Scientist: The target is a DUF3788 family protein from Phycisphaerales, possibly just one domain of it.

Target sequence: MVSATPHPKSPWTDRFRQPSLDELRSHYDKQACSLVDRAREMLLDFEGVREGIEWHGVPWRWTLVYTCPDDPTRAWAYLVPSPEKPQIVVPLTTEMIESIPVHRLKKHVRDGIRGGRQVADICWASWDIGTRNELEDVVSLAKRKHKMISAHN

Starting minibinder sequence: SDEEAARLRARLEAEPDVPLSELSNNEIALAVDLVETTILTVNGKEYTFPRGEPPALAFLRQLRDGKPGYDVYAAIRIEGDTRIITITERRRR

Structure prediction before any mutation:
């Protein structure tokens, strides 16, 4: 590869070889693995949702991408399976945000939306997930998005 | 491979603006994922992503196939440690 070959990278960080999900799990600590496994289970329970894995650059590396039919944001959610702290990203159009009662959401969920990077008409809402309760709260937001997409079809 | 990524990076550094329709999302990510900065320009408005590459790449995938009712040009190049993505949309008459 290069003349001064570094140590082999973990499966999550090696952009040249797409890992299997089992390979990703083998390199996580137990807490992160449990949260990632639960997140995948919850996200895949939604009707029409499919999971893919793609390289998304150095910050996200190999990322789980969740899609459903007729989604104007192209990707319904992302799960960044960082070994220490998984991250969930839910892209939201301006119109979707206007339909969400943001003031009634729990503070940490609302903060992820309000702190999200705005690019054109998409807000890149994101959350670092440390507990199962935090995960459940964010998945509830993804559920609202799923219902909005399904209602328009 | 490292060789394919290096060749694509050299192309992106040498050519003025490579249309994104000619590249896969993996090619873009693999060829340029080590740059320090991404500048995404959408109709003249700039968005800078130091180490925030995933939102820019994900947004780019949303626009790569075009928009109904619009002529869309989307292109990428590399200048040093900066990835420059330019999106120009023009409403069809």
């Amino acid at each position: 590869m290069v003349s001064a070959t570094p140590h082999p990278k973990s499966p999550w960080t090696d952009r040249f070889r797409q890992p299997s999900l089992d390979e990703l799990r083998s390199h996580y600590d137990k807490q992160a693995c449990s949260l990632v496994d639960r997140a995948r289970e919850m996200l895949l329970d939604f009707e029409g949702v499919r999971e893919g894995i793609e390289w998304h650059g150095v910050p996200w590396r190999w990322t789980l991408v969740y899609t459903c039919p007729d989604d104007p944001t192209r990707a319904w959610a992302y799960l960044v399976p960082s070994p220490e702290k998984p991250q969930i990203v839910v892209p939201l159009t301006t119109e979707m945000i206007e339909s969400i009662p943001v003031h009634r959401l729990k503070k940490h969920v609302r903060d992820g939306i309000r702190g999200g990077r705005q690019v054109a008409d998409i807000c890149w809402a994101s959350w670092d997930i440390g507990t199962r309760n935090e995960l459940e709260d964010v998945v509830s937001l993804a559920k609202r998005k799923h219902k909005m997409i399904s209602a328009h079809n | 491979s490292d060789e394919e990524a290096a060749r694509l990076r050299a192309r992106l550094e040498a050519e003025p603006d490579v249309p994104l329709s000619e590249l896969s999302n993996n090619e873009i990510a693999l060829a340029v994922d080590l740059v320090e900065t991404t500048i995404l320009t959408v109709n003249g408005k700039e968005y800078t992503f130091p180490r925030g590459e995933p939102p820019a790449l994900a947004f780019l995938r949303q626009l790569r196939d075009g928009k109904p009712g619009y002529d869309v040009y989307a292109a990428i190049r590399i200048e040093g440690d900066t990835r420059i993505i330019t999106i120009t949309e023009r409403r069809r008459r």

Colleague: Nothing here is measured at the bench; all structures and effects on binding are computational predictions.

Scientist: What does p.Asp33Tyr do, in the binder's second helix?

Colleague: It ranks lower than the starting design, our incumbent. Asp33 forms a salt bridge with the target's Arg15 and a hydrogen bond with its Trp55, whereas the tyrosine design has no reliable placement on the target. Losing the negative charge beside an arginine is a likely cause.

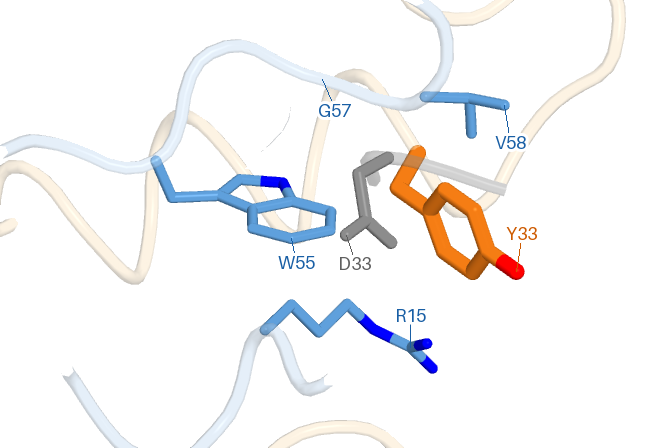
The p.Asp33Tyr replacement near target Arg15, Trp55, Gly57 and Val58, with the old side chain gray, the new one orange and target residues blue. These views use one predicted model apiece and draw its polar contacts as dashes; the text counts only contacts that most of the models share.

Scientist: And p.Leu30Glu, in the same helix?

Colleague: This design ranks lower. Leu30 rests against the target's Arg15, and with glutamate the predicted arrangement becomes uncertain. An acid might seem a natural partner, but arginine also has a hydrocarbon stem and flat faces, which leucine may cover better.

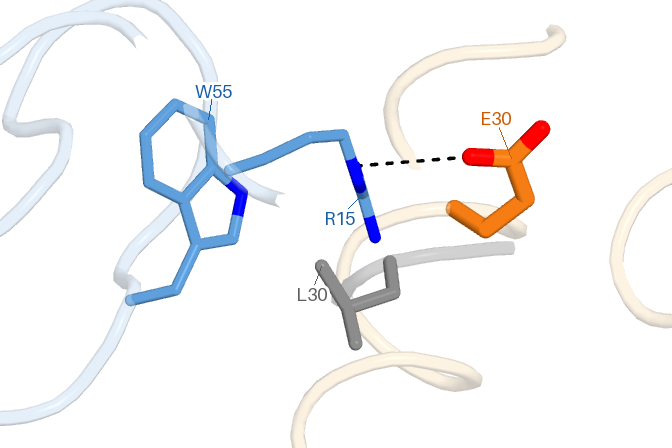
The p.Leu30Glu replacement with target Arg15 and Trp55.

Scientist: How does p.Phe59Lys fare, in the third helix?

Colleague: It comes out lower than the incumbent. The binder's Phe59 lies against a hydrophobic patch of target strand residues, Val119, Ile122 and Trp124. Lysine yields no dependable complex, plausibly because it removes the ring and brings a charge to a surface that cannot compensate for it.

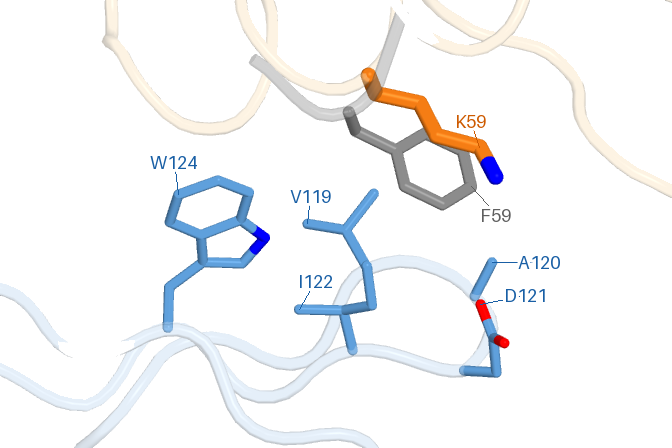
The p.Phe59Lys replacement with target Val119, Ala120, Asp121, Ile122 and Trp124.

Scientist: What about p.Ser1Thr, at the binder's N-terminus?

Colleague: The ranking is lower. Ser1 only grazes the target's Phe16, yet adding a methyl group leaves the binder's position in doubt. So faint a contact doesn't explain that. The starting arrangement may itself be fragile, which calls for caution about chemical explanations.

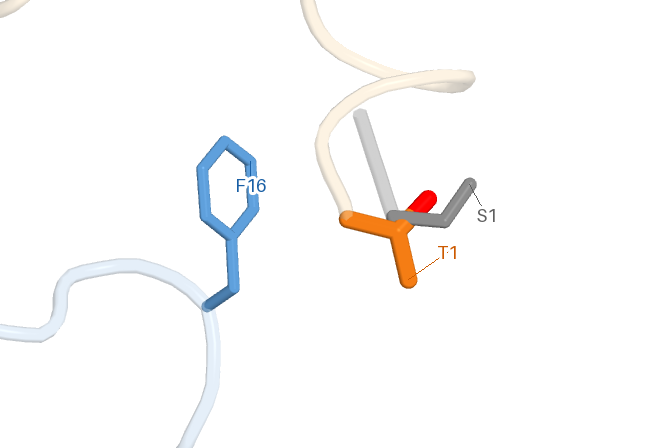
The p.Ser1Thr replacement near target Phe16, with the variant overlaid on the earlier design's pose.

Scientist: Where does p.Tyr47Phe, in the second strand, end up?

Colleague: Lower than the incumbent. The binder's Tyr47 leans on the target's Val119, and the phenylalanine design cannot be placed with confidence. The ring survives, so the missing hydroxyl may matter, although the starting contacts show no hydrogen bond to the target from it.

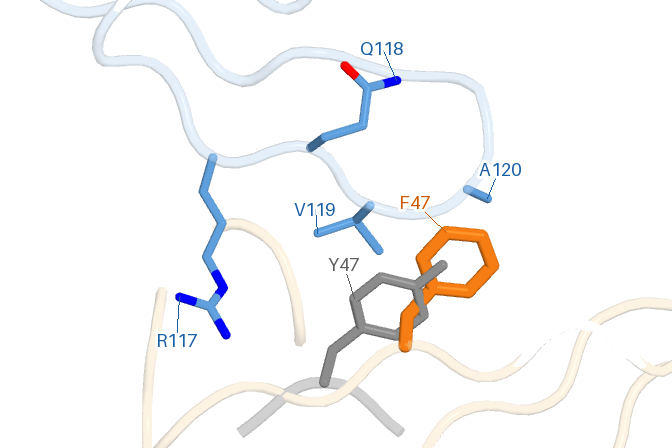
The p.Tyr47Phe replacement beside target Arg117, Gln118, Val119 and Ala120.

Scientist: What happens with p.Asp2Leu, in the first helix?

Colleague: That design ranks lower. Asp2 touches the target's Met1, and leucine gives no trustworthy binding mode. A nonpolar residue ought to suit methionine, so this contact offers little explanation. Aspartate often stabilizes the start of a helix, and that benefit could be lost.

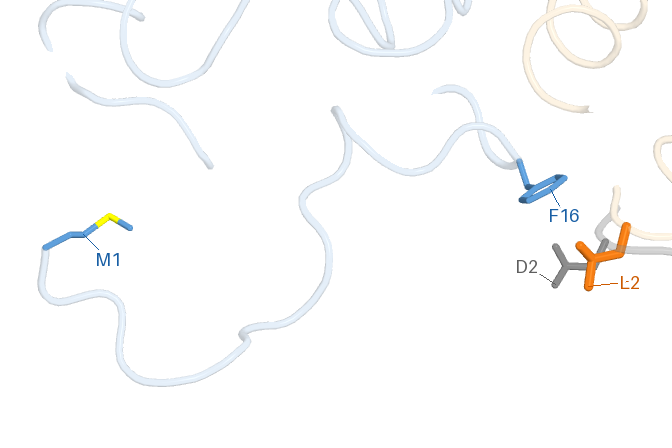
The p.Asp2Leu replacement with target Met1 and Phe16.

Scientist: How about p.Tyr47Leu, back in the second strand?

Colleague: It also ranks lower. The tyrosine's contact with target Val119 gives way to an unresolved arrangement. Leucine and phenylalanine are both hydrophobic and both lack the hydroxyl, so greasiness alone seems insufficient here; tyrosine's full reach or polar tip may count.

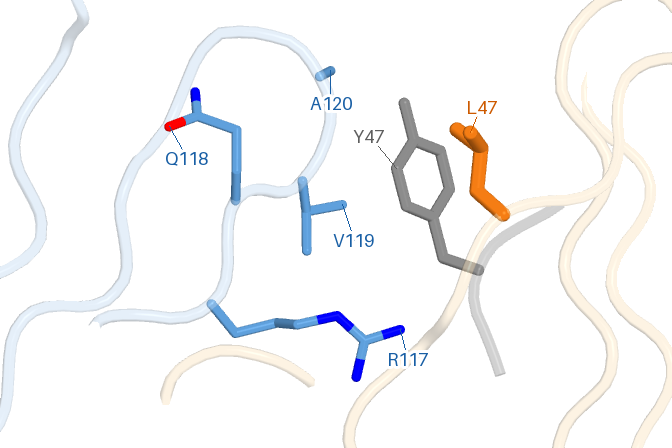
The p.Tyr47Leu replacement near target Arg117, Gln118, Val119 and Ala120, with the variant overlaid on the earlier design's pose.

Scientist: What comes of p.Ala29Arg, in the second helix?

Colleague: A lower rank. The binder's small Ala29 sits against the target's Trp55, while the arginine design finds no convincing fit. Arginine can stack on tryptophan, but here it may lack room, or be repelled by the target's nearby Arg15.

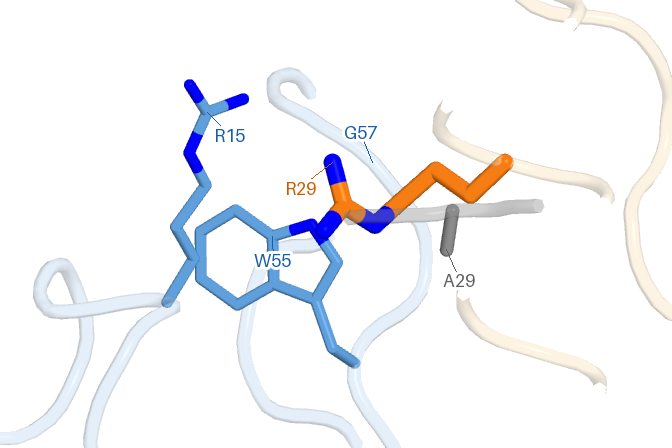
The p.Ala29Arg replacement with target Arg15, Trp55 and Gly57.

Scientist: And p.Phe49Met, in the second strand?

Colleague: The design falls lower than the incumbent. The binder's Phe49 lies across target Arg117 and Val119; with methionine, the prediction is too unsure to assign contacts. A flat, rigid ring probably suits those neighbours better than a flexible chain does.

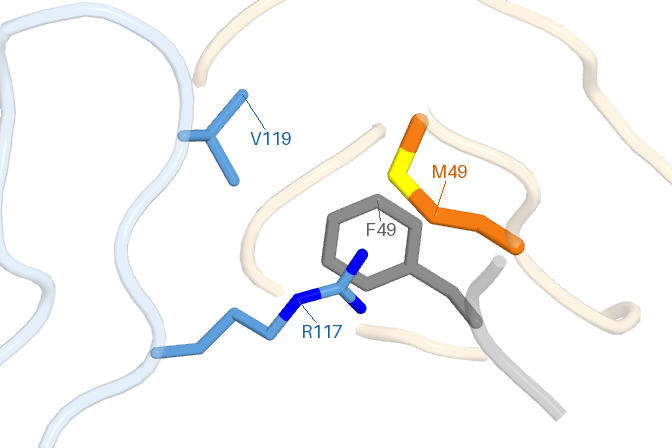
The p.Phe49Met replacement beside target Arg117 and Val119.

Scientist: What is the result of p.Arg51Met, in the loop after that strand?

Colleague: It ranks lower. The binder's Arg51 just brushes target Val58 and Pro59, and the methionine version has no well-supported orientation. Those residues are nonpolar and should tolerate methionine, so the contacts leave this result unexplained.

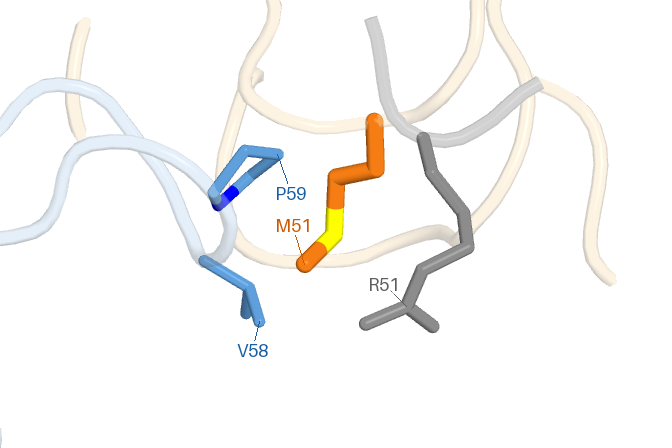
The p.Arg51Met replacement near target Val58 and Pro59, with the variant overlaid on the earlier design's pose.

Scientist: How does p.Ala58Ser compare, in the third helix?

Colleague: It places lower. The binder's Ala58 nestles against the target's Tyr78 and Trp124, whereas serine leaves the docking uncertain. A hydroxyl tucked among aromatic rings may give up water without gaining a partner, and serine is also less favorable in a helix.

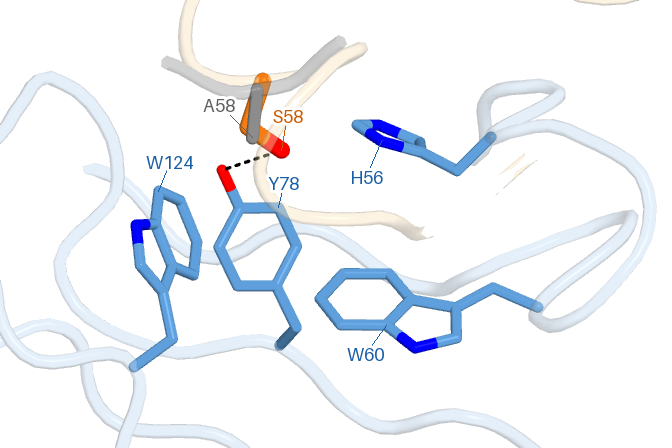
The p.Ala58Ser replacement with target His56, Trp60, Tyr78 and Trp124.

Scientist: What about p.Asp33Gly, in the second helix?

Colleague: Its rank is lower. Glycine cannot make the aspartate's salt bridge to target Arg15 or its hydrogen bond to Trp55, and no credible complex emerges. Since both a bulky and a minimal replacement do worse, the lost carboxylate is a simpler explanation than size.

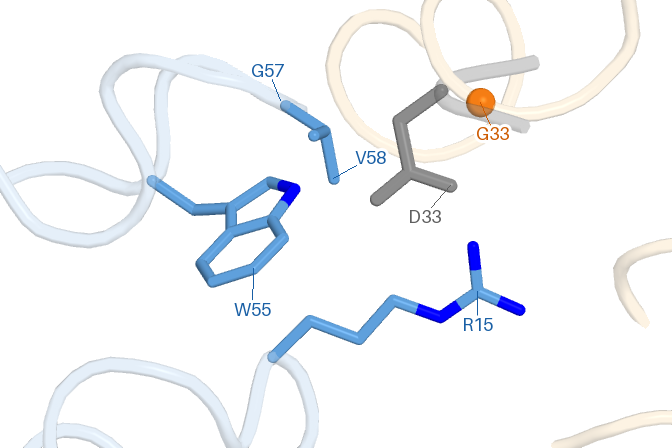
The p.Asp33Gly replacement with target Arg15, Trp55, Gly57 and Val58.

Scientist: Where does p.Leu57Met land, in the third helix?

Colleague: Lower than the incumbent. The binder's Leu57 presses against the target's His56, but the methionine design has no secure placement. Leucine's branched shape may fit the ring better, though that is a tentative reading of such a conservative change.

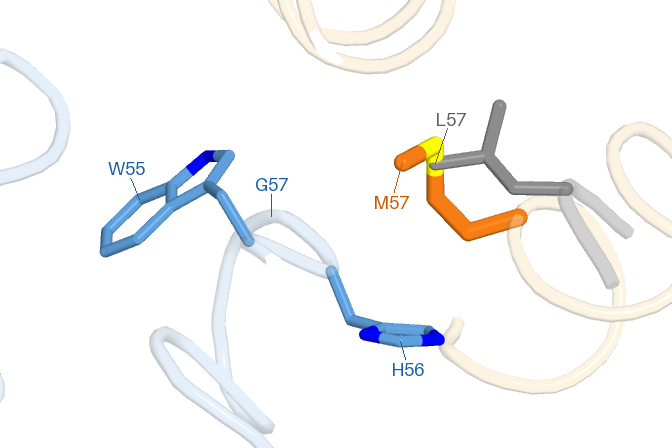
The p.Leu57Met replacement beside target Trp55, His56 and Gly57.

Scientist: And p.Thr48Gln, in the second strand?

Colleague: This one ranks lower. The binder's Thr48 uses its backbone to hydrogen-bond with target Arg117, and with glutamine the complex is poorly defined. Glutamine has the same backbone, so any effect is probably indirect: threonine favors strands and may hold this one in shape.

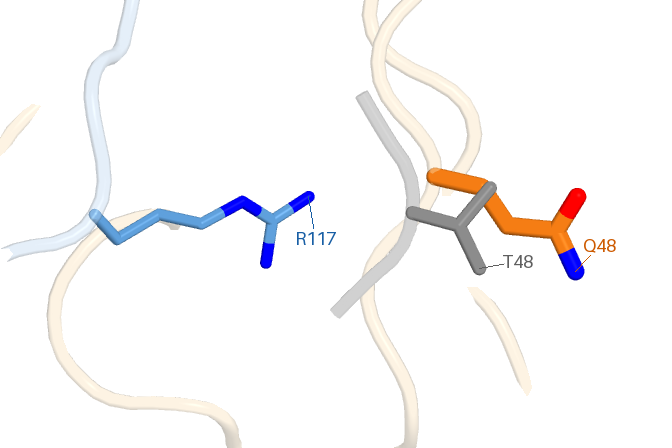
The p.Thr48Gln replacement with target Arg117.

Scientist: What does p.Pro54Lys do, in the loop before the third helix?

Colleague: It ranks far higher and becomes the incumbent. The binder's Pro54 rests on target Trp60, whereas Lys54 lies against target Pro59, and the binder shifts its position. Its Ala56 now meets Trp60, and its Asp33 gains both packing against target Val58 and a hydrogen bond to that residue's backbone. The binder's Pro55 loses contact with target Trp124.

Scientist: Is the positive charge responsible?

Colleague: The contacts don't suggest so, since the lysine makes no salt bridge to the target. Removing proline's backbone constraint may let the loop settle differently, but without another replacement here we cannot separate losing proline from gaining lysine.

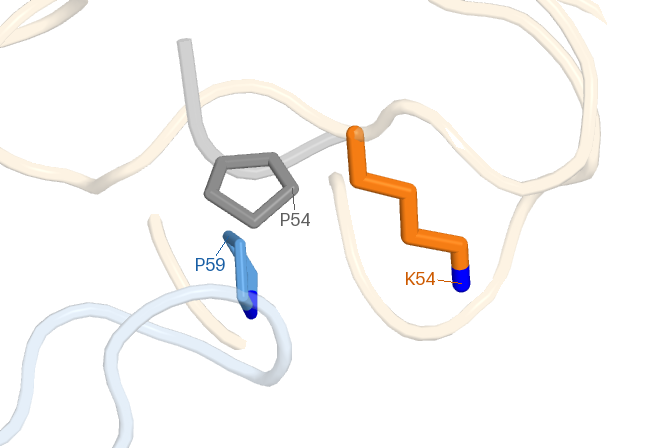
The p.Pro54Lys replacement beside target Pro59, with the old binder overlaid on the new pose.

Scientist: With Lys54 retained, how does p.Arg61Lys fare, in the third helix?

Colleague: It ranks higher, so the incumbent now carries both replacements. The binder's Arg61 forms a salt bridge with the target's Glu54. Lys61 keeps that bridge and adds packing against target Arg74, although this brings two positive charges close together. The slimmer lysine may fit this spot well enough to outweigh the repulsion.

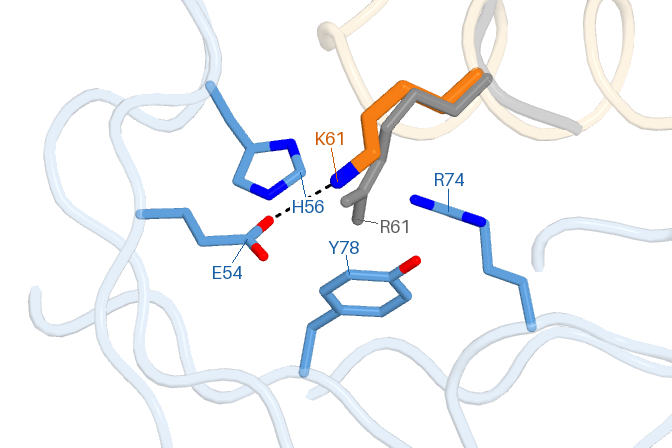
The p.Arg61Lys replacement with target Glu54, His56, Arg74 and Tyr78.

Scientist: And adding p.Asn26Tyr, in the second helix?

Colleague: That ranks lower, and the incumbent stays. The binder's Asn26 scarcely reaches target Arg15, while Tyr26 lies against both Arg15 and Phe16. The added contact doesn't account for the drop. Perhaps the large ring disturbs the surrounding fit; more contact does not guarantee a higher rank.

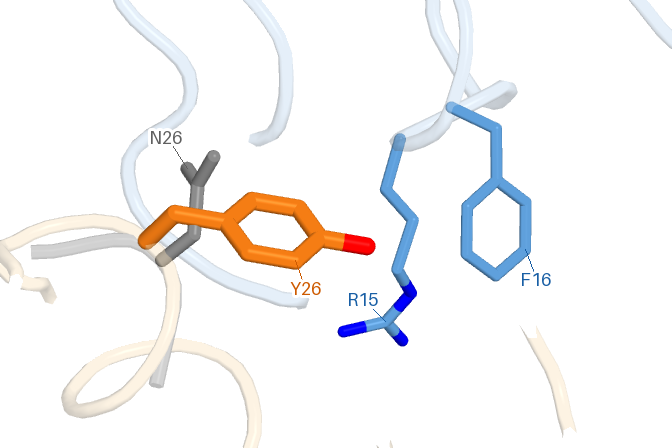
The p.Asn26Tyr replacement beside target Arg15 and Phe16.

Scientist: Which design is best overall?

Colleague: The one with p.Pro54Lys/p.Arg61Lys. It ranks far higher than the start and has a confidently predicted interface, though whether it really binds is unknown.

Final sequence: SDEEAARLRARLEAEPDVPLSELSNNEIALAVDLVETTILTVNGKEYTFPRGEKPALAFLKQLRDGKPGYDVYAAIRIEGDTRIITITERRRR

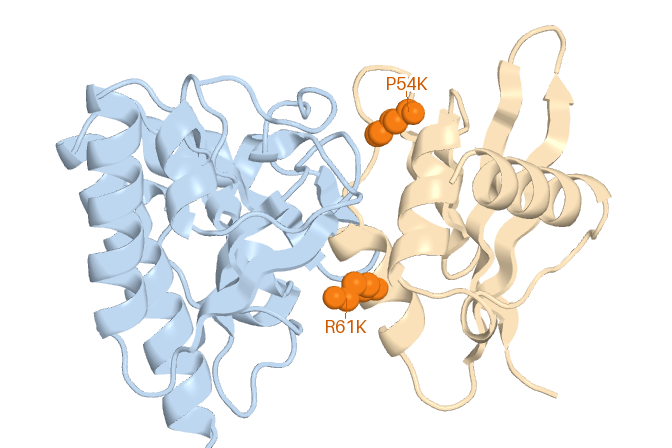
The whole final complex, with the target pale blue, the binder pale orange and the side chains that differ from the start as orange spheres.

Scientist: What does this target want from a binder, then?

Colleague: The predictions favor nonpolar side chains over its aromatic and aliphatic surface. On the binder, that means a small Ala58 against target Trp60, Tyr78 and Trp124, an aromatic Phe59 against Trp60, Arg117, Val119 and Trp124, and Leu57 on His56. The binder's Tyr47 and Phe49 cover the strand around target Val119, helped by its Leu40 and Val42. Backbone hydrogen bonds link binder Thr48 to target Arg117, and binder Leu57 and Ala58 to target His56.

Around that core, the modelled complex pairs opposite charges. The binder's Asp33, Glu53 and Asp65 meet the target's Arg15, Arg117 and Arg74, respectively, though only Asp33 is probed by replacement. Binder Leu30 also covers Arg15. Lysine is preferred over arginine at binder position 61, facing target Glu54, and over proline at binder position 54, the change with the largest predicted gain.

Scientist: And what should a designer avoid?

Colleague: The predictions argue against removing the acid at binder position 33, putting polar or charged groups at 30, 58 or 59, giving up the tyrosine at 47 or the ring at 49, and adding bulk at 26 or 29. Apart from position 26, those lessons come from the starting design, where even mild peripheral changes unsettle the prediction. They are therefore best treated as provisional preferences for the shifted interface.